The target is the GTP-dependent dephospho-CoA kinase of an unclassified Candidatus Altiarchaeales archaeon.

Target sequence: MMHVLKLTEKLRKELKRPIGEVTNFEEISKNEIKNKIIICVGDKTCELALKNKITPEICIYDSLISRKKIKVPGIVKDLDAREIHIKNPPGHLNLELFDALSSALKSESNFKIVVDGEEDLAALAAITVAPKNSIVFYGQPGEGLVKVCVDEKIKGEVEGIMKRMEEVDFQD

Starting minibinder sequence: MSEEDKERLLQILDDAYFAADGNEEAQRQIREKIRRVKNGEAKLEDIAKGAIRLLKSNEGHFYILILRLRYFIKQIR

Predicted starting complex, target first:
């Protein structure tokens, strides 16, 4: 049994708006990310970070091999990192993901969090758990790469979103 | 009281400690709850309920932590 937050149709429409700055990795300076915790959400986001010589502490991406026979990008697959595997049903946010992120951030190792399902909402969990001044990168459909500089304001905005989601016990 | 249950509660309390940064009294009370879990000084359910009350009575972004504590209590019943 999973305890999840379920996205409503109204919230889905609101989340089409980016929760941060639309940018690209070519515009990200080394000073901007120096000594900061970096979390990347999405296999393409993870791939682009690595190709731009940005090694995130945490990569969160969909388990494409297990669902769609689409290969994980080689640079992401070959990243030397520990793995955590989490189920996350489409349109839901599994509370276990917060535990996984917390554990990964306390470790000195880099992590891959491989999601069985959909990882779209994982950016909300990353913003919630990450220390202030961390950077979360995620892909926004139709907008591109979004950079979130984690602070108390954005944590509050994300908390407000999650409070409007529906708590559900998901029998899997 | 399993060792797995202690570890799960300790992780949530540790997260709550860091989320309460800037609130020394709340952090002190969370550290005391962590100590009580480690020493077996009370039922884990009671410590978790106390943590929920503490987080609800303080300013902060504690919604998910409260949910994780509520779910923890459900799981150990």
């Amino acid at each position: 049994m999973m305890h999840v937050l379920k996205l409503t149709e109204k919230l889905r429409k609101e989340l089409k708006r980016p929760i941060g700055e639309v940018t690209n990795f070519e515009e990200i300076s080394k000073n901007e990310i120096k000594n900061k915790i970096i979390i990347c959400v999405g296999d393409k986001t993870c791939e682009l970070a690595l190709k731009n010589k940005i090694t995130p502490e945490i990569c969160i991406y969909d388990s494409l091999i297990s669902r769609k026979k689409i290969k994980v990008p080689g640079i992401v697959k070959d990243l030397d990192a520990r793995e955590i595997h989490i189920k996350n049903p489409p349109g839901h946010l599994n509370l276990e993901l917060f535990d996984a992120l917390s554990s990964a951030l306390k470790s000195e190792s880099n992590f891959k969090i491989v999601v069985d399902g959909e990882e779209d909402l994982a950016a909300l969990a990353a913003i919630t758990v990450a220390p202030k001044n961390s950077i979360v990168f995620y892909g926004q459909p139709g907008e591109g790469l979004v950079k979130v500089c984690v602070d108390e304001k954005i944590k509050g905005e994300v908390e407000g979103i999650m409070k409007r989601m529906e708590e559900v016990d998901f029998q899997d | 009281m399993s060792e797995e249950d202690k570890e799960r509660l300790l992780q949530i309390l540790d997260d709550a400690y860091f989320a309460a940064d800037g609130n020394e009294e709340a952090q002190r009370q969370i550290r005391e709850k962590i100590r009580r879990v480690k020493n077996g000084e009370a039922k884990l359910e009671d410590i978790a309920k106390g943590a929920i009350r503490l987080l609800k009575s303080n300013e902060g972004h504690f919604y998910i932590l409260i949910l994780r504590l509520r779910y923890f209590i459900k799981q150990i019943r």

Every structure and outcome here comes from computational prediction, and none was measured in an assay.

Q: The first step changes binder glutamine 11 to asparagine. Gln11 hydrogen bonds to the target's Ser103 and the backbone of its Asp99. What does a shorter amide do?

A: Predicted affinity rises, and this becomes the working design. Asn11 hydrogen bonds to target Ser102 and Lys106, while binder Arg68 settles against target Phe98. Either adjustment may contribute.

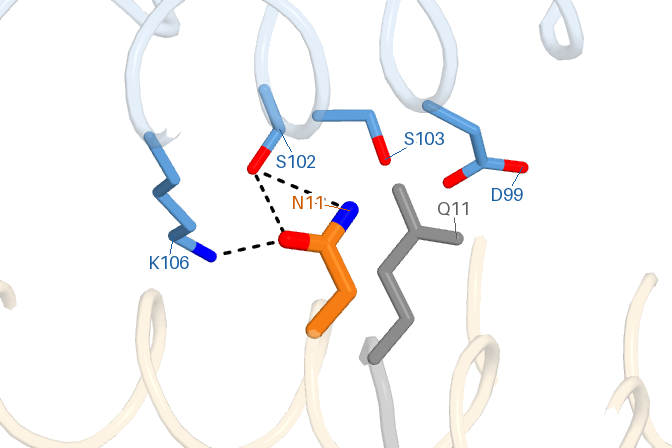
Glutamine 11 (gray) to asparagine (orange), with target Asp99, Ser102, Ser103 and Lys106 in blue. Here and below, any dashes link polar atoms that lie close in one sampled model; the text counts only contacts that most of the models share.

Q: Binder Tyr63 lies against target Glu159, Met162 and Lys163 and hydrogen bonds to Glu167. What follows from changing tyrosine 63 to phenylalanine?

A: Predicted binding is about the same, so tyrosine stays. Phenylalanine keeps the packing without the bond to Glu167, suggesting that the hydroxyl adds little.

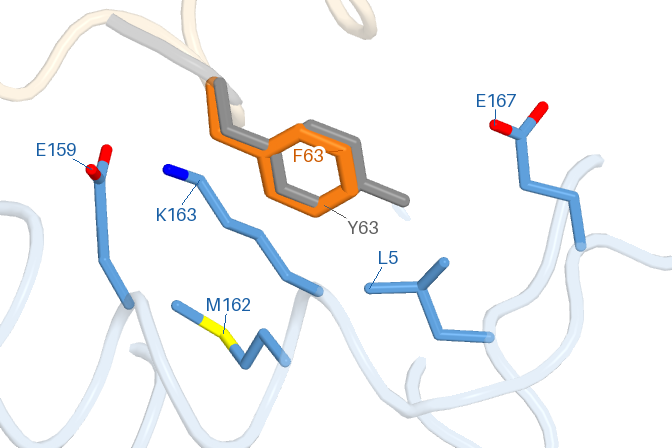
Tyrosine 63 to phenylalanine, beside target Glu159, Met162, Lys163 and Glu167.

Q: This step changes binder aspartate 14 to tryptophan and arginine 70 to tyrosine. Asp14 touches target Lys106, and Arg70 forms a salt bridge with target Glu167. How does the pair fare?

A: The modelled interface holds level, and neither substitution is kept. Trp14 only grazes Lys106, and Tyr70 finds no lasting partner. The Arg70 bridge appears dispensable.

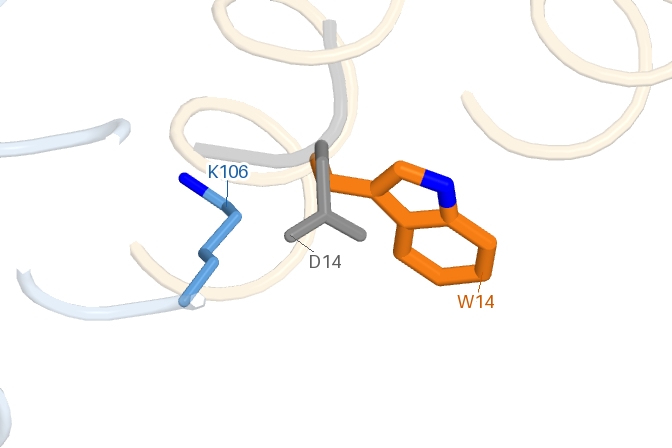
Aspartate 14 to tryptophan, near target Lys106.

Q: Asn11, on the binder's first helix, hydrogen bonds to target Ser102 and Lys106. What about asparagine 11 to lysine?

A: Predicted affinity hardly moves, and Asn11 remains. Lys11 forms a salt bridge with target Asp99 and a hydrogen bond with Ser103, but sits near the positive Lys106. Attraction and repulsion may cancel.

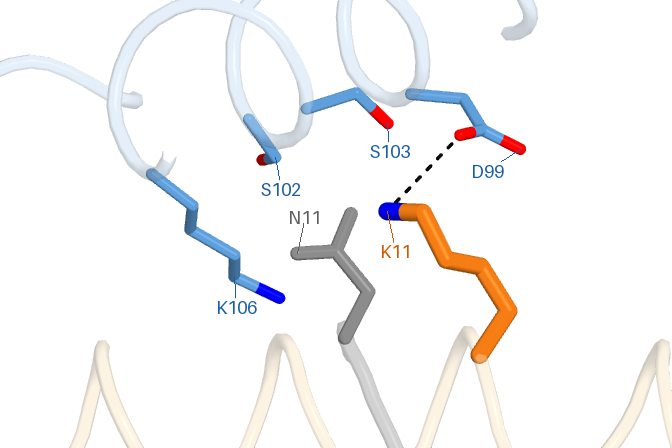
Asparagine 11 to lysine, with target Asp99, Ser103 and Lys106.

Q: Binder Ile12 brushes target Asp99, while binder Asp15 hydrogen bonds to target Ser102 and pairs with the charge of Lys106. What comes of changing isoleucine 12 to valine and aspartate 15 to serine?

A: The result is a poorer predicted binder and is set aside. Val12 remains peripheral, and Ser15 trades both aspartate contacts for a hydrogen bond to Asp99. The lost salt bridge is a plausible cause, though neither substitution is tested alone.

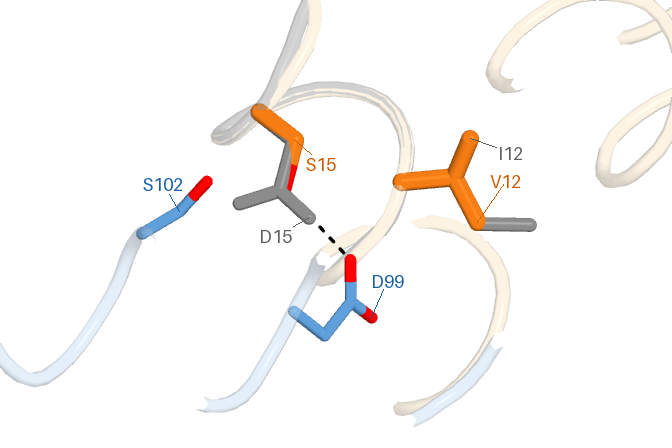
Isoleucine 12 to valine and aspartate 15 to serine near target Asp99 and Ser102, with the old binder overlaid on the new pose.

Q: Arg68, on the binder's fourth helix, rests on target Phe98 and forms a salt bridge with Asp99. What is the effect of arginine 68 to aspartate?

A: Predicted affinity falls sharply, so Arg68 stays. Asp68 loses both contacts and puts a negative charge beside Asp99, probably turning attraction into repulsion.

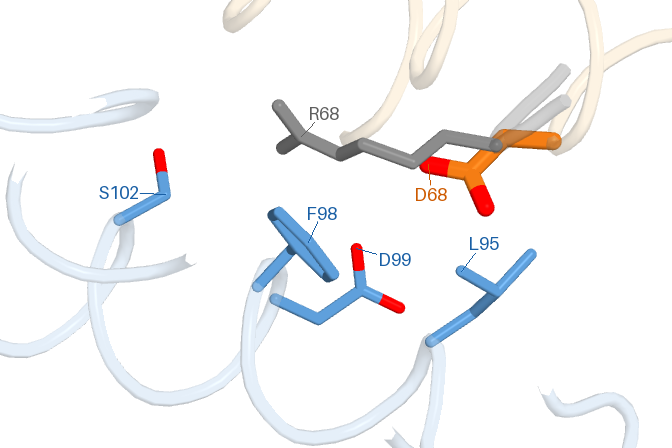
Arginine 68 to aspartate, with target Leu95, Phe98 and Asp99.

Q: Binder Asn11 bonds to target Ser102 and Lys106, and the binder's loop residue His61 touches target Gly156 and Glu159. What happens with asparagine 11 to tryptophan plus histidine 61 to lysine?

A: The variant is predicted to bind about as well, leaving the working design unchanged. Trp11 spreads across target Asp99, Ser103 and Lys106, while Lys61 scarcely reaches Glu159. New packing may offset the lost hydrogen bonds.

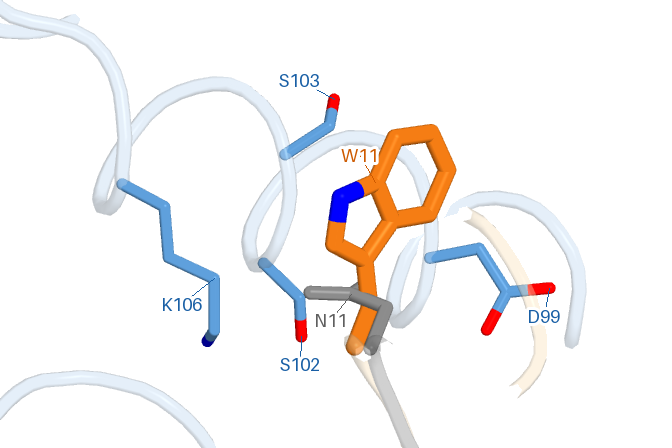
Asparagine 11 to tryptophan, beside target Asp99, Ser103 and Lys106.

Q: Binder Ile64 nestles among target Phe98, Thr128 and Met162. Does changing isoleucine 64 to leucine matter?

A: The modelled interface deteriorates greatly, and isoleucine is retained. Leu64 touches the same residues, so its contacts do not explain the loss. Its different branching may fit less well and shift the nearby binder loop, where Phe62 loses a backbone hydrogen bond to target Glu159.

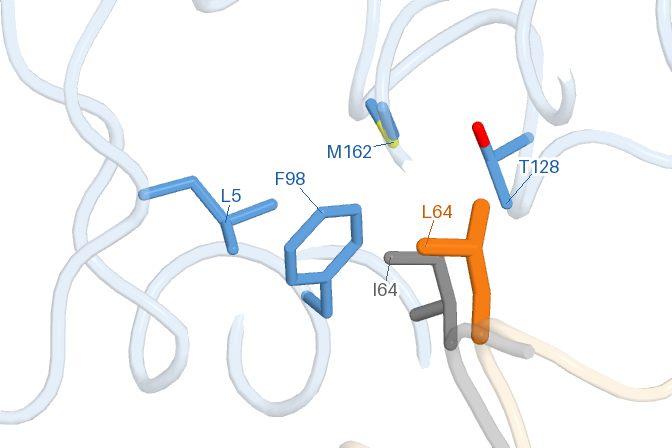
Isoleucine 64 to leucine, among target Leu5, Phe98, Thr128 and Met162.

Q: In the binder's loop, Phe62 hydrogen bonds to target Glu159 through its backbone. How does phenylalanine 62 to asparagine fare?

A: Predicted affinity is essentially unchanged, and the substitution is not adopted. Asn62 only skims Glu159, suggesting that neither the ring nor that backbone bond is essential.

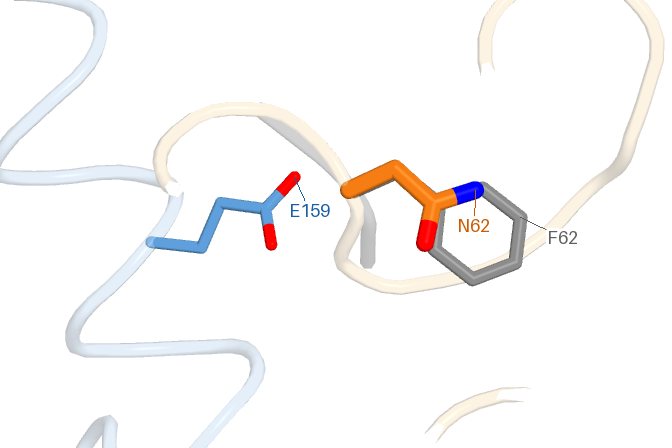
Phenylalanine 62 to asparagine, near target Glu159.

Q: This step changes binder histidine 61 to arginine and arginine 77 to glutamine. His61 lies against target Gly156 and Glu159, while Arg77 has no stable target contact. What results?

A: The variant is a better predicted binder, and both substitutions enter the working design. Arg61 forms a salt bridge with target Glu152 and lies along Lys155 and Glu159, while Gln77 stays unengaged. That bridge, which lysine did not make, is the likelier cause, although the two substitutions are not separated.

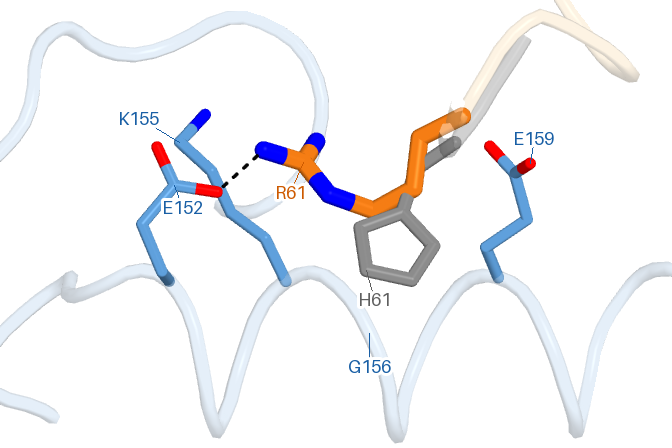
Histidine 61 to arginine, with target Glu152, Lys155 and Glu159.

Q: Binder Asp5 has no regular target partner, while Tyr63 contacts target Glu159, Met162, Lys163 and Glu167. What do aspartate 5 to histidine and tyrosine 63 to histidine do?

A: Predicted binding stays level, and neither is carried forward. His5 makes no lasting contact. His63 lets go of Met162 and Glu167 but still lies against Glu159 and Lys163, so a smaller ring seems adequate.

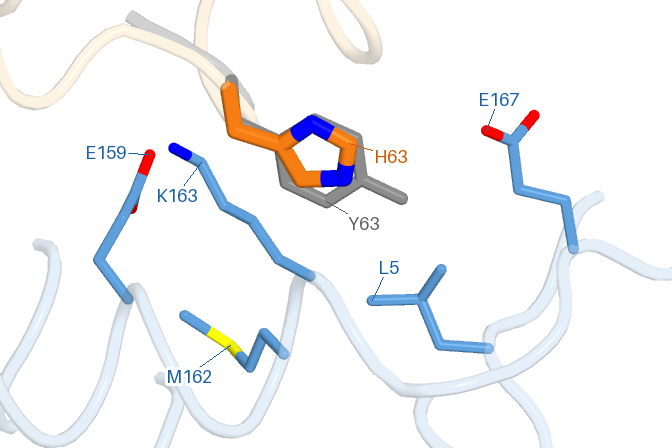
Tyrosine 63 to histidine, beside target Glu159, Met162 and Lys163.

Q: Binder Tyr63 covers target Glu159, Met162 and Lys163, and binder Tyr71 rests on target His3 and Leu95. What follows from tyrosine 63 to aspartate with tyrosine 71 to asparagine?

A: The design is predicted to bind far worse and is dropped. Asp63 gains a salt bridge to Lys163, but leaves Met162 and sits near the negative Glu159. Asn71 keeps His3 and loses Leu95. Lost ring packing and repulsion may both matter, with each position's share unknown.

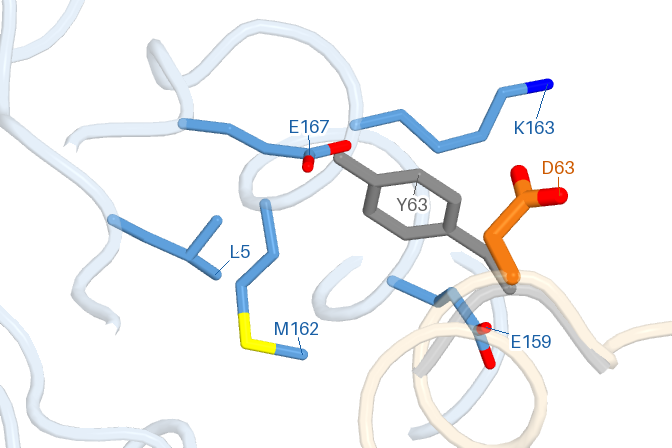
Tyrosine 63 to aspartate, with target Glu159, Met162 and Lys163.

Q: On the binder's first helix, Asp14 now forms a salt bridge with target Lys106, and Phe18 has no consistent target contact. What about aspartate 14 to glutamate with phenylalanine 18 to aspartate?

A: The modelled interface improves, and the working design takes both. Glu14 leans on Lys106 without the salt bridge, and Asp18 remains unengaged. The contacts do not account for this gain.

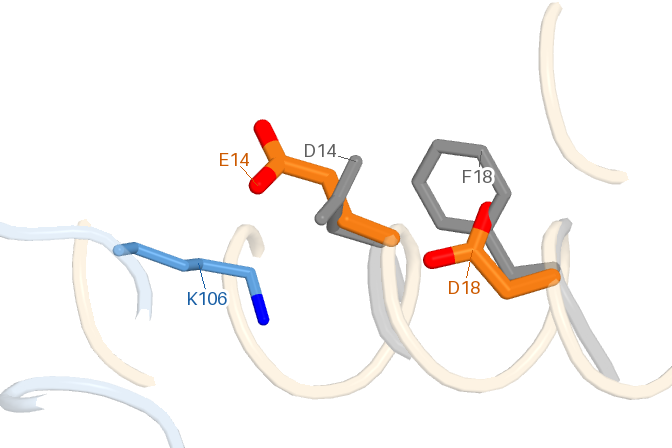
Aspartate 14 to glutamate and phenylalanine 18 to aspartate, with target Lys106.

Q: Asp21 sits in a binder loop without a settled target contact. What does aspartate 21 to glutamate do?

A: There is no appreciable change in predicted affinity, so Asp21 stays. The longer side chain forms a salt bridge with target Lys132 but also approaches Glu152, whose like charge may cancel the benefit.

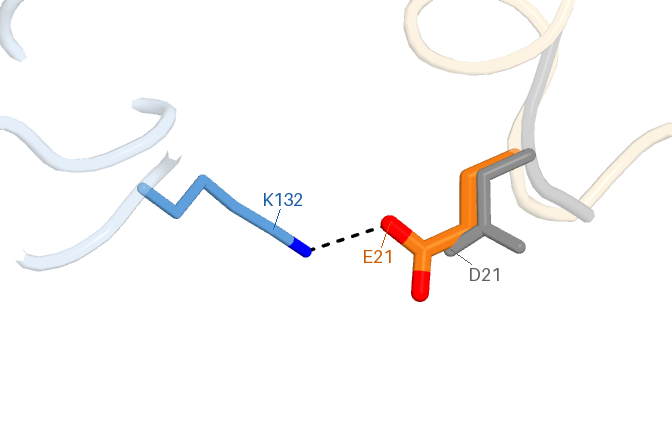
Aspartate 21 to glutamate, near target Lys132.

Q: Binder Arg68 engages target Phe98 and Asp99, and binder Tyr71 touches target His3, Leu95 and Glu96. How do arginine 68 to phenylalanine and tyrosine 71 to tryptophan fare?

A: They give a much poorer predicted binder, which is discarded. Phe68 contacts Leu95, Phe98 and Asp99 but cannot form the salt bridge. Trp71 lies against target Met1 and His3, leaving Leu95 and Glu96. Losing the bridge fits the earlier aspartate result, though the tryptophan may also be costly.

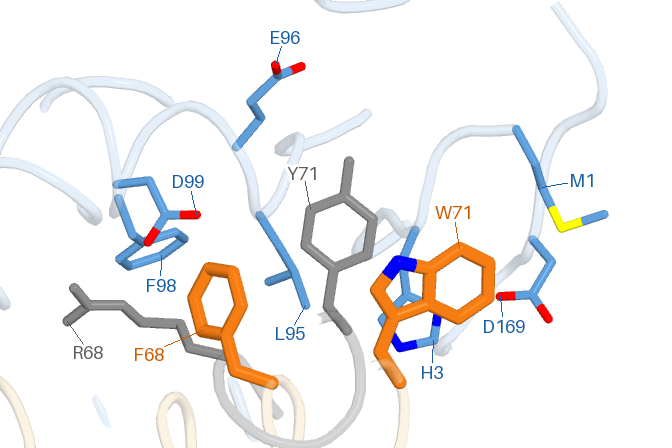
Arginine 68 to phenylalanine and tyrosine 71 to tryptophan, with target Met1, His3, Leu95, Phe98 and Asp99.

Q: Binder Leu67 sits against target Leu95 and Glu167. What is the effect of leucine 67 to glutamate?

A: Predicted affinity falls steeply, and leucine is kept. Glu67 hydrogen bonds to target His3, but this probably cannot repay the lost hydrophobic packing and the negative charge placed beside Glu167.

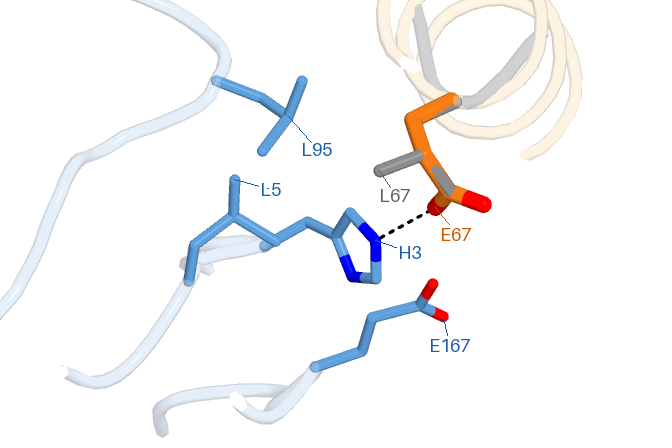
Leucine 67 to glutamate, among target His3, Leu5, Leu95 and Glu167.

The best design overall is predicted to bind far better than the start. It carries glutamine 11 to asparagine, aspartate 14 to glutamate, phenylalanine 18 to aspartate, histidine 61 to arginine and arginine 77 to glutamine.

Final sequence: MSEEDKERLLNILEDAYDAADGNEEAQRQIREKIRRVKNGEAKLEDIAKGAIRLLKSNEGRFYILILRLRYFIKQIQ

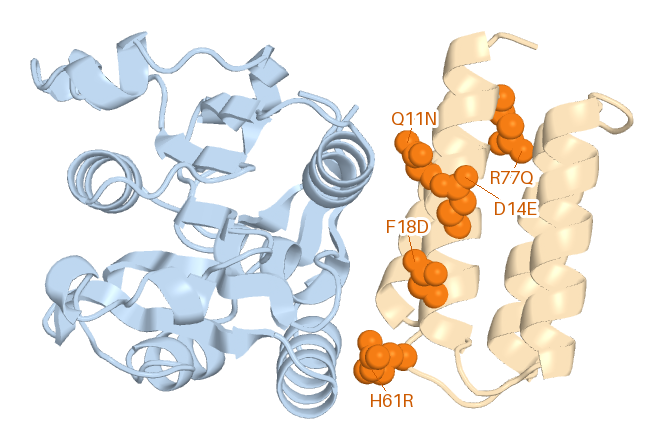
The final complex, with the target pale blue, the binder pale orange and side chains that differ from the start as orange spheres.

Against this target, the predictions favor a closely fitted fourth helix in the binder. It has isoleucine at 64 against target Phe98, Thr128 and Met162, a hydrophobic leucine at 67 against target Leu95, and arginine at 68 paired with target Asp99. Rings at binder positions 63 and 71 appear useful, with tyrosine, phenylalanine or histidine serving at 63 and tyrosine the safest choice at 71.

Around this core, the predictions favor complementary charges: arginine at binder position 61 toward target Glu152, and aspartate at 15 toward target Lys106, both inferred from paired substitutions. Asparagine is preferred to glutamine at binder position 11, which also accepts other residues, and binder Glu14 and Asp18 are favored as a pair. The changes to avoid are acidic side chains at binder positions 67 and 68, removal of both rings at 63 and 71, and even the modest reshaping of isoleucine 64 to leucine.